Nanobody substitutions against a Cereibacter sphaeroides nucleotidyltransferase domain-containing protein

The starting design is a nanobody that sits against a helical face and neighbouring loops of a nucleotidyltransferase domain-containing protein from Cereibacter sphaeroides. Every structure and binding outcome here comes from prediction, and none has been measured.

Target sequence: QPGEDVTRMERILGERIARRKALLDRAADRVRQVARTKGVEVRFFGSYADGFLDAESDLDVLVMGNLDSQVREDIFSALERATADLDVVLDLIEAQRAPHLVEGSIP

Starting nanobody: EVQLVESGGGLVQAGGSLRLSCAASGRTLGILAMGWFRQAPGKERTFVARIDWIDGSTYYADSVKGRFTISRDNAKNTVYLQMNSLKPEDTAIYYCAANVVITDDSMERYWGQGTQVTVSS

Backbone model:
């Protein structure tokens, strides 16, 4: 029953991906809240930004602006603490160090 | 198991238009989404547009919103990218991508070989 097998696989995987997206949306909201408190702009890139998610997708975050090392460490630590209770891995990158990632990113 | 073939690229003047096509063949049941990425010389491949297969929802990178339109023909397993008001910065190789279900807990992304779009000033 190949067509029935594919339909079942679509349903199961689709539900897992929807759950992953909801989790990433929650993490992104917390990241945005920390960014507002710290006075820094964040953007998202990677599979979260393009929506081509899988069940294991991480949250890729660009931290905008020119940051000295103490400010950077303060912001990165706050972001990780804010999402520590979620089963999400943050990939935090300074946009200054990877300007090529800014195109295609989303707020 | 899935082959994606792009067409429609070429050389066009700034302000002009092009329409890209991407036809999926092979094991095309279970397509979850199709879309387009692009890679300019010396840069990373970046997202352009996506259409979700179940409900037809469309999504765009900010740099192309209002100028590019993604659409589909389900009968042909084909996605299109209408590119209007083209700018030199749109110059890139455009790649079609598809996410396809493999098992109940896995999927695979397939890529086409790309089609060159060159926008001259």
């Amino acid at each position: 029953q190949p067509g029935e097998d594919v339909t079942r696989m679509e349903r199961i995987l689709g539900e897992r991906i929807a759950r992953r997206k909801a989790l990433l949306d929650r993490a992104a909201d917390r990241v945005r809240q920390v960014a507002r408190t710290k006075g820094v702009e964040v953007r998202f890139f990677g599979s979260y930004a393009d929506g081509f998610l899988d069940a294991e997708s991480d949250l890729d975050v660009l931290v905008m602006g020119n940051l000295d090392s103490q400010v950077r460490e303060d912001i990165f630590s706050a972001l990780e603490r804010a999402t520590a209770d979620l089963d999400v891995v943050l990939d935090l990158i300074e946009a200054q160090r990877a300007p090529h990632l800014v195109e295609g990113s989303i707020p | 198991e899935v082959q994606l073939v792009e067409s429609g690229g070429g050389l066009v003047q700034a302000g002009g238009s092009l329409r890209l096509s991407c036809a999926a063949s092979g094991r095309t049941l279970g397509i979850l989404a199709m879309g387009w990425f692009r890679q300019a010389p010396g840069k990373e491949r970046t997202f352009v547009a996506r259409i979700d297969w179940i409900d037809g929802s469309t999504y765009y990178a900010d740099s192309v919103k209002g100028r590019f339109t993604i659409s589909r023909d389900n009968a042909k397993n084909t996605v299109y990218l209408q590119m209007n008001s083209l700018k030199p910065e749109d110059t890139a190789i455009y790649y079609c991508a598809a996410n396809v279900v493999i098992t109940d807990d896995s999927m695979e992304r397939y890529w086409g070989q790309g089609t060159q779009v060159t926008v001259s000033s």

Residues are numbered sequentially along each chain, without an antibody scheme. The binder's Ala33, Phe37, Phe47, Arg50, Asn99 and Arg109 gather around the target's Phe52. CDR3 lies along the target helix carrying Met9, Ile12 and Leu13, where the binder's Asp104 and Asp105 form salt bridges with the target's Arg8 and Arg16, respectively. Each mutant is built on the working design, the best so far, and compared with it.

1. Relative to the starting design, R50Y is predicted to weaken the interaction. The binder's Arg50, in CDR2, hydrogen-bonds to the backbone of the target's Asp50 and lies against its Gly51 and Phe52. With tyrosine, no reliable pose emerges. A rigid ring may fit poorly where arginine can bend.

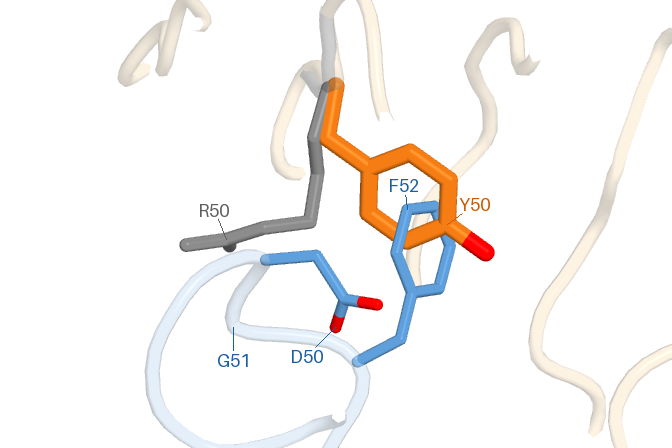
R50Y is laid onto the earlier pose beside the target's Asp50, Gly51 and Phe52, with the old side chain gray, the new one orange and target residues blue. The close-ups each come from a single predicted structure, whose polar contacts are dashed; the text follows the consensus of the predictions, so the two can differ.

2. The R50V/D104N mutant shows inferior predicted binding, and its placement is uncertain. Valine has no side-chain donor for the backbone of the target's Asp50, while asparagine lacks the charge that paired with the target's Arg8. Either could contribute.

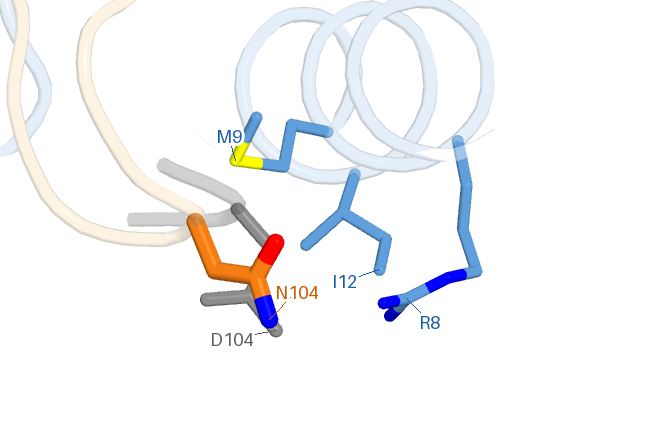
D104N is shown with the target's Arg8, Met9 and Ile12.

3. The expected effect of M107Y/R109F on affinity is detrimental. In CDR3, Met107 rests on the target's Leu13, Ile17 and Asp54, and Arg109 both touches the target's Phe52 and hydrogen-bonds to its backbone. The new rings may be hard to accommodate, though there is no dependable pose to inspect.

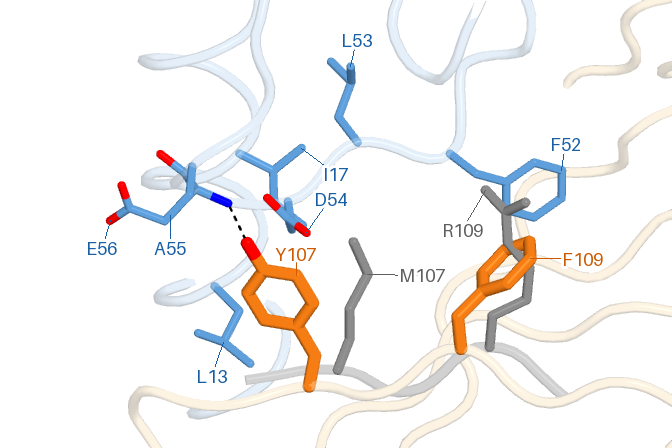
M107Y/R109F is shown with target residues including Leu13, Ile17, Phe52 and Asp54.

4. Were the binder to take on Y59H/D104V, predicted binding would improve, so this becomes the working design. Position 59 in CDR2 has no consistent target contact before or after. Val104 gives up the salt bridge to the target's Arg8 but stays against its Met9 and Ile12, and the binder's Asp105 stops packing against the target's Arg16. Valine plausibly suits this greasy patch better than a carboxylate, although His59 may share the credit.

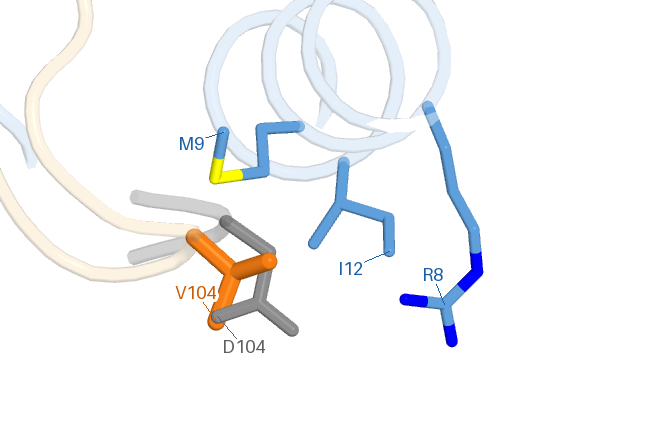
D104V is shown beside the target's Arg8, Met9 and Ile12.

5. R50S likely favors complex formation and is carried forward. Serine keeps the hydrogen bond to the backbone of the target's Asp50 and the contact with its Phe52, while releasing its Gly51, which the binder's His59 now touches. The binder's Arg38 replaces its Lys43 in pairing with the target's Glu103, and its Ile54 replaces its Gly30 and Leu32 against the target's Glu10. A small donor seems to let the nanobody settle differently, something neither tyrosine nor valine would offer.

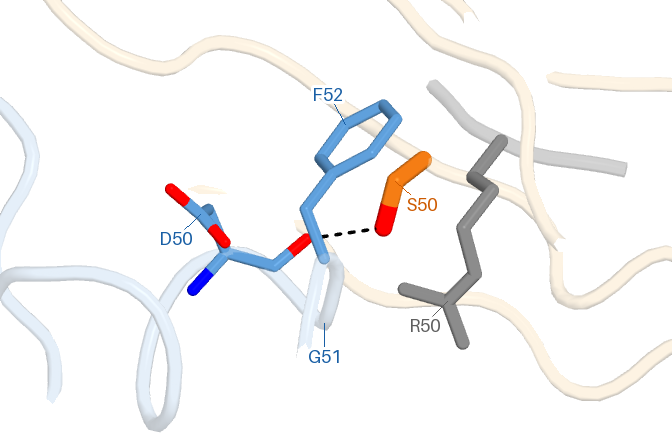
R50S is shown with the target's Asp50, Gly51 and Phe52.

6. Relative to the working design, S50R/V104I makes the modelled interaction weaker. Restoring arginine reverses the rearrangement around the target's Glu10 and Glu103. Ile104 retains valine's backbone hydrogen bond to the target's Arg16 and contact with its Ile12, but loses its Met9. The reversion could explain the decline by itself, leaving isoleucine's part unclear.

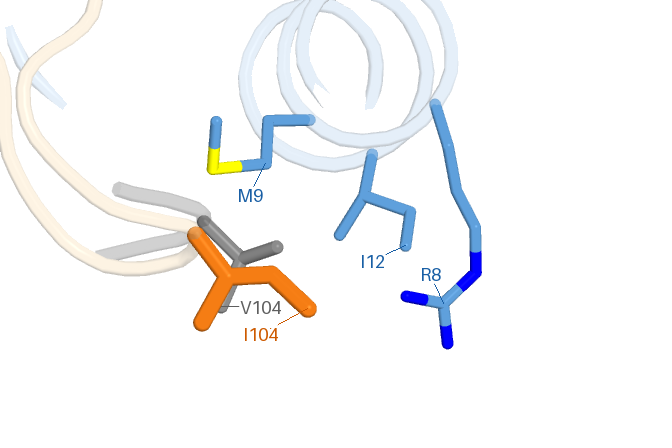
V104I is shown with the target's Arg8, Met9 and Ile12.

7. Predicted binding of G35A/T103P is far inferior, with no trustworthy pose. Gly35 in CDR1 only grazes the target's Phe52, as Thr103 in CDR3 does its Met9 and Leu13. Such light contacts explain little, but a methyl might crowd the phenyl ring, and proline might distort the loop.

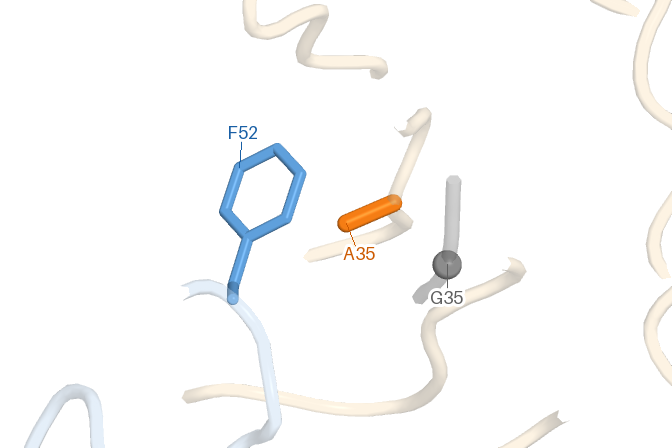
G35A is shown beside the target's Phe52.

8. The computed effect of A97F/V104I on affinity is strongly detrimental. Ala97, at the base of CDR3, already touches the target's Phe52, so a ring here may compete for the same space. The mutant cannot be placed reliably, and isoleucine's effect beside the target helix again cannot be separated out.

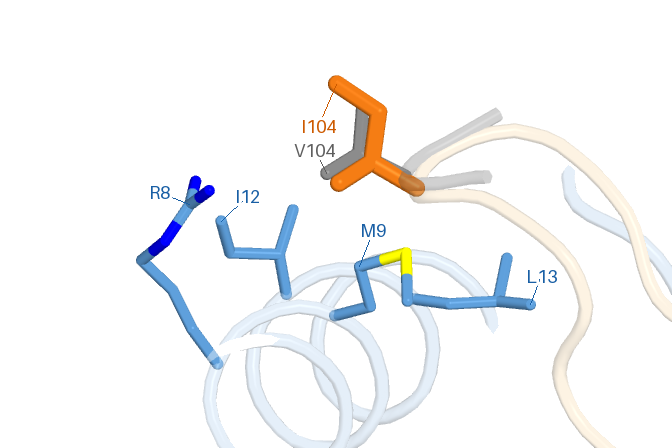
V104I is shown with the target's Arg8, Met9, Ile12 and Leu13.

9. With G30P/T103R, the binder is expected to lose affinity. Pro30 in CDR1 presses more fully on the target's Val6 and Glu10 than glycine does, while Arg103 merely brushes its Met9. Meanwhile the binder's Leu29, Ala61 and Val101 come away from the target's Val6, Gly104 and Glu10, respectively. The local gain seems to come at the expense of the wider fit.

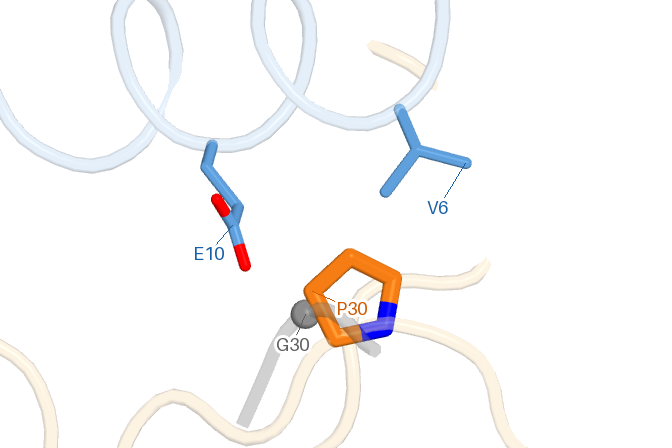
G30P is shown with the target's Val6 and Glu10.

10. M107A likely favors complex formation and joins the working design. Methionine's contacts with the target's Leu13, Ile17 and Asp54 shrink to a faint touch on Leu13, so contacts alone do not explain the gain. Perhaps the site is cramped, which would also fit the earlier mutant carrying tyrosine here.

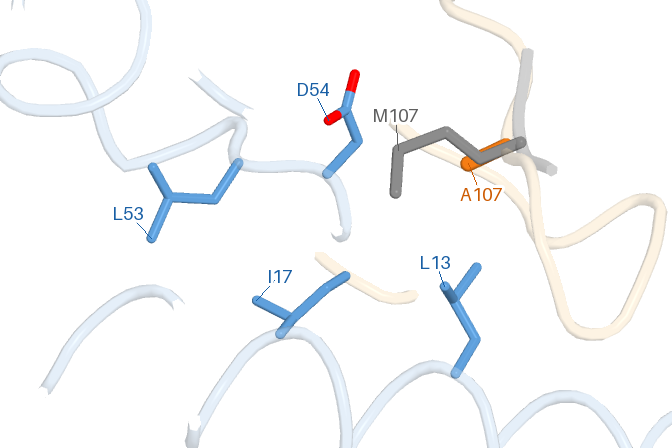
M107A is shown with the target's Leu13, Ile17, Leu53 and Asp54.

11. S50R/V101I makes the predicted interaction much weaker. Ile101 in CDR3 meets the same target residues as valine: Met9, Glu10 and Leu13. With arginine back, the binder's Arg38 again loses the target's Glu103, and its His59 loses the target's Gly51. The reversion is probably costly, and isoleucine may add strain that the contacts do not reveal.

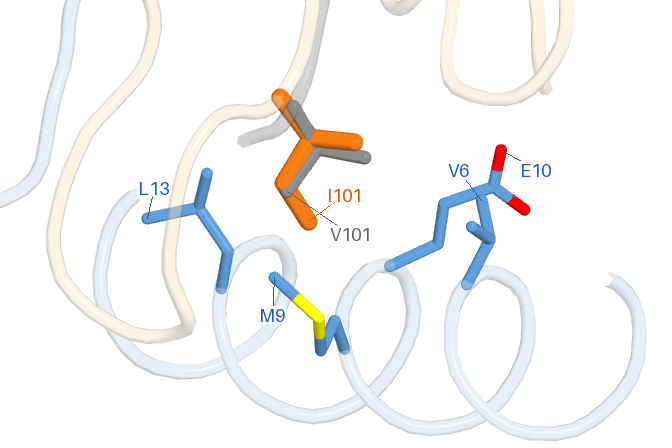
V101I is shown with the target's Val6, Met9, Glu10 and Leu13.

12. Against the working design, L29V/G35D has far inferior modelled binding and no settled pose. Valine shortens the CDR1 side chain that reaches the target's Val6, and aspartate puts a charge beside its Phe52. Burying that charge could be expensive, but neither substitution is tested alone.

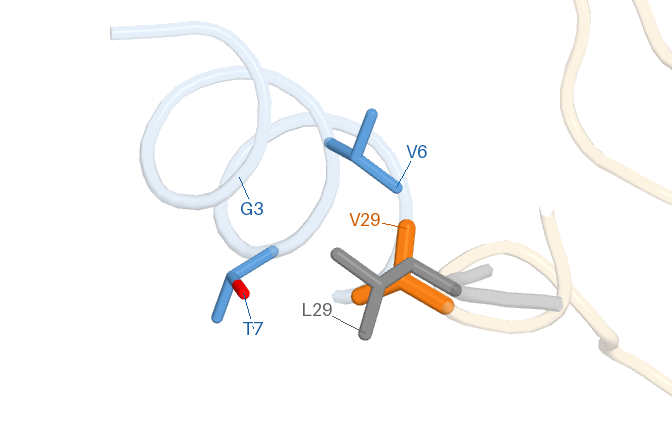
L29V is laid onto the earlier pose near the target's Gly3, Val6 and Thr7.

13. The predicted effect of E108P on affinity is severely detrimental, and the pose becomes unreliable. The binder's Glu108 has no lasting contact with the target, which points to an indirect cause. Proline removes a backbone NH and restricts torsion, possibly disrupting the shape of CDR3.

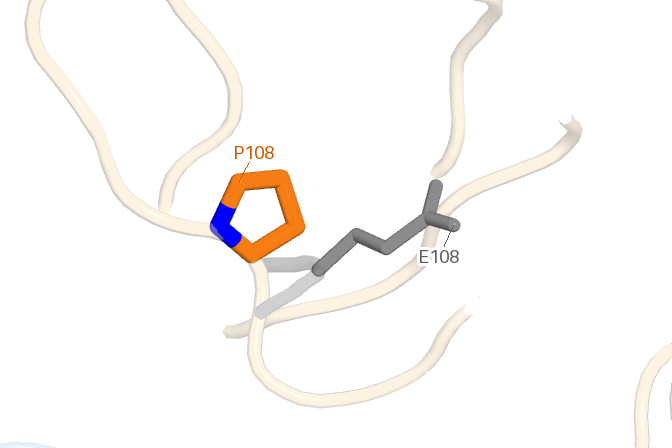
E108P is shown with no target residue close enough to be drawn.

14. Were the binder to take on S50K/A97Y, a large loss of binding would be expected. Both positions touch the target's Phe52, and both small side chains become large. No convincing pose results, but crowding would be consistent with the other mutants that enlarge these positions.

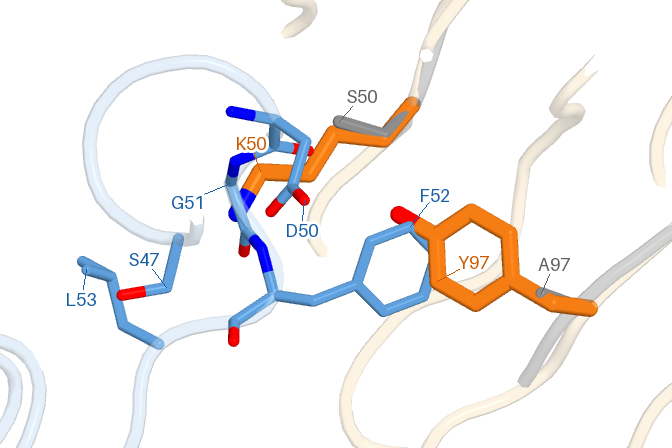
S50K/A97Y is laid onto the earlier pose near target residues including Asp50, Gly51, Phe52 and Leu53.

15. T103F/V104Y likely disfavors complex formation, and strongly. Phe103, like threonine, only skims the target's Met9 and Leu13. Tyr104 keeps the target's Met9 and Ile12 and gains packing and a hydrogen bond with its Arg8. However, the target's Arg16 loses both its hydrogen bond with this position's backbone and its salt bridge with the binder's Asp105. The added bulk may pull CDR3 off that anchor.

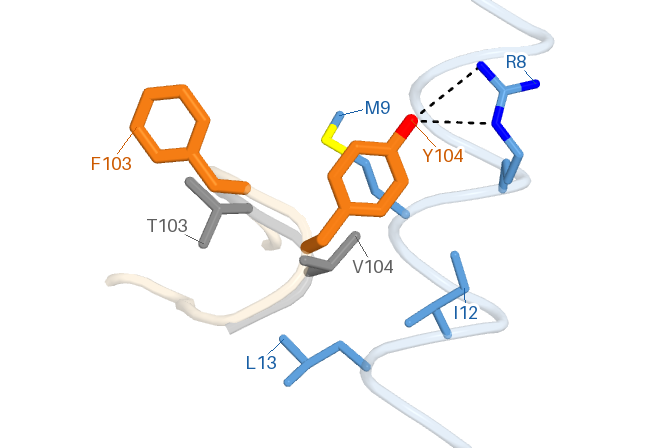
T103F/V104Y is shown with the target's Arg8, Met9, Ile12 and Leu13.

16. L29M leaves the predicted interaction about as strong as before, so leucine stays. Methionine keeps the target's Val6 and also reaches its Gly3. This edge of the interface appears to accept either hydrophobic side chain.

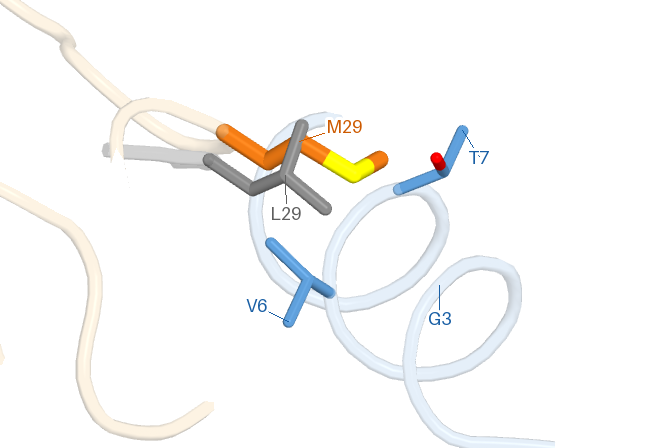
L29M is shown with the target's Gly3, Val6 and Thr7.

17. The D105S/R109K mutant shows superior predicted binding and becomes the working design. The binder's Ser105 trades the salt bridge with the target's Arg16 for a hydrogen bond, and adds a backbone-to-backbone bond with its Ala55. The binder's Val104 now also packs against that arginine, while Lys109 maintains contact with the target's Phe52. CDR3 may be seating more closely, though the gain belongs to the pair.

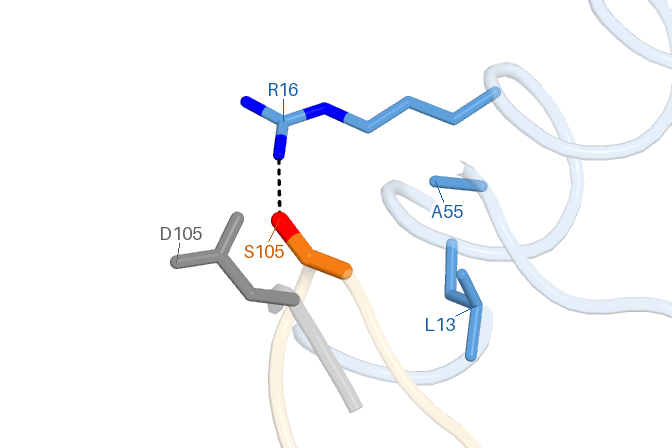
D105S is shown with the target's Leu13, Arg16 and Ala55.

The best design overall carries R50S/Y59H/D104V/D105S/M107A/R109K. It is predicted to bind far better than the start, with a confidently modelled interface.

Final nanobody: EVQLVESGGGLVQAGGSLRLSCAASGRTLGILAMGWFRQAPGKERTFVASIDWIDGSTHYADSVKGRFTISRDNAKNTVYLQMNSLKPEDTAIYYCAANVVITVSSAEKYWGQGTQVTVSS

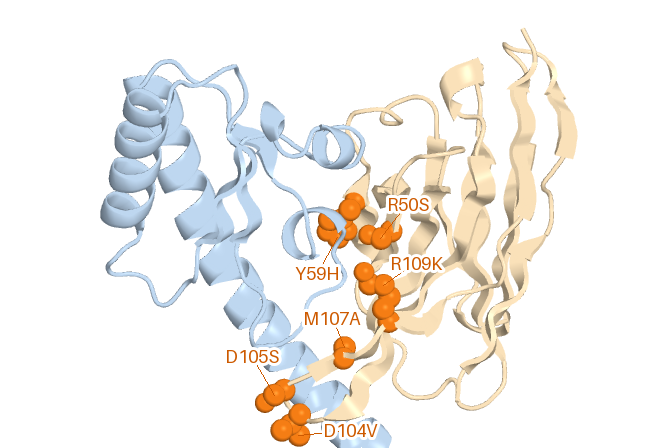
The final complex is shown with the target pale blue, the binder pale orange and the side chains that differ from the start as orange spheres.

The predictions favor a binder that surrounds the target's Phe52 without crowding it. The binder's Phe37, Asn99 and Lys109 pack there alongside the small Ala97 and Ser50, whose hydroxyl can also bond to the target's backbone. Along the target helix, the best models use compact hydrophobes, Val101 and Val104, against the target's Met9, Ile12 and Leu13, with leucine or methionine at binder position 29 reaching its Val6. They hold the target's Arg16 through the binder's Val104 backbone and Ser105, and prefer alanine at binder position 107. The framework contributes too, with the binder's Arg38 and Asp62 pairing with the target's Glu103 and Arg43, respectively.

The clearest things to avoid, by prediction, are arginine or tyrosine at binder position 50 and proline at 108. Larger residues at binder positions 35, 97, 103 and 107, and anything bigger than valine at 101 or 104, also look unfavorable, though that evidence comes from paired substitutions. Extra contacts and salt bridges do not by themselves ensure better predicted binding on this surface, where smaller side chains often fare better.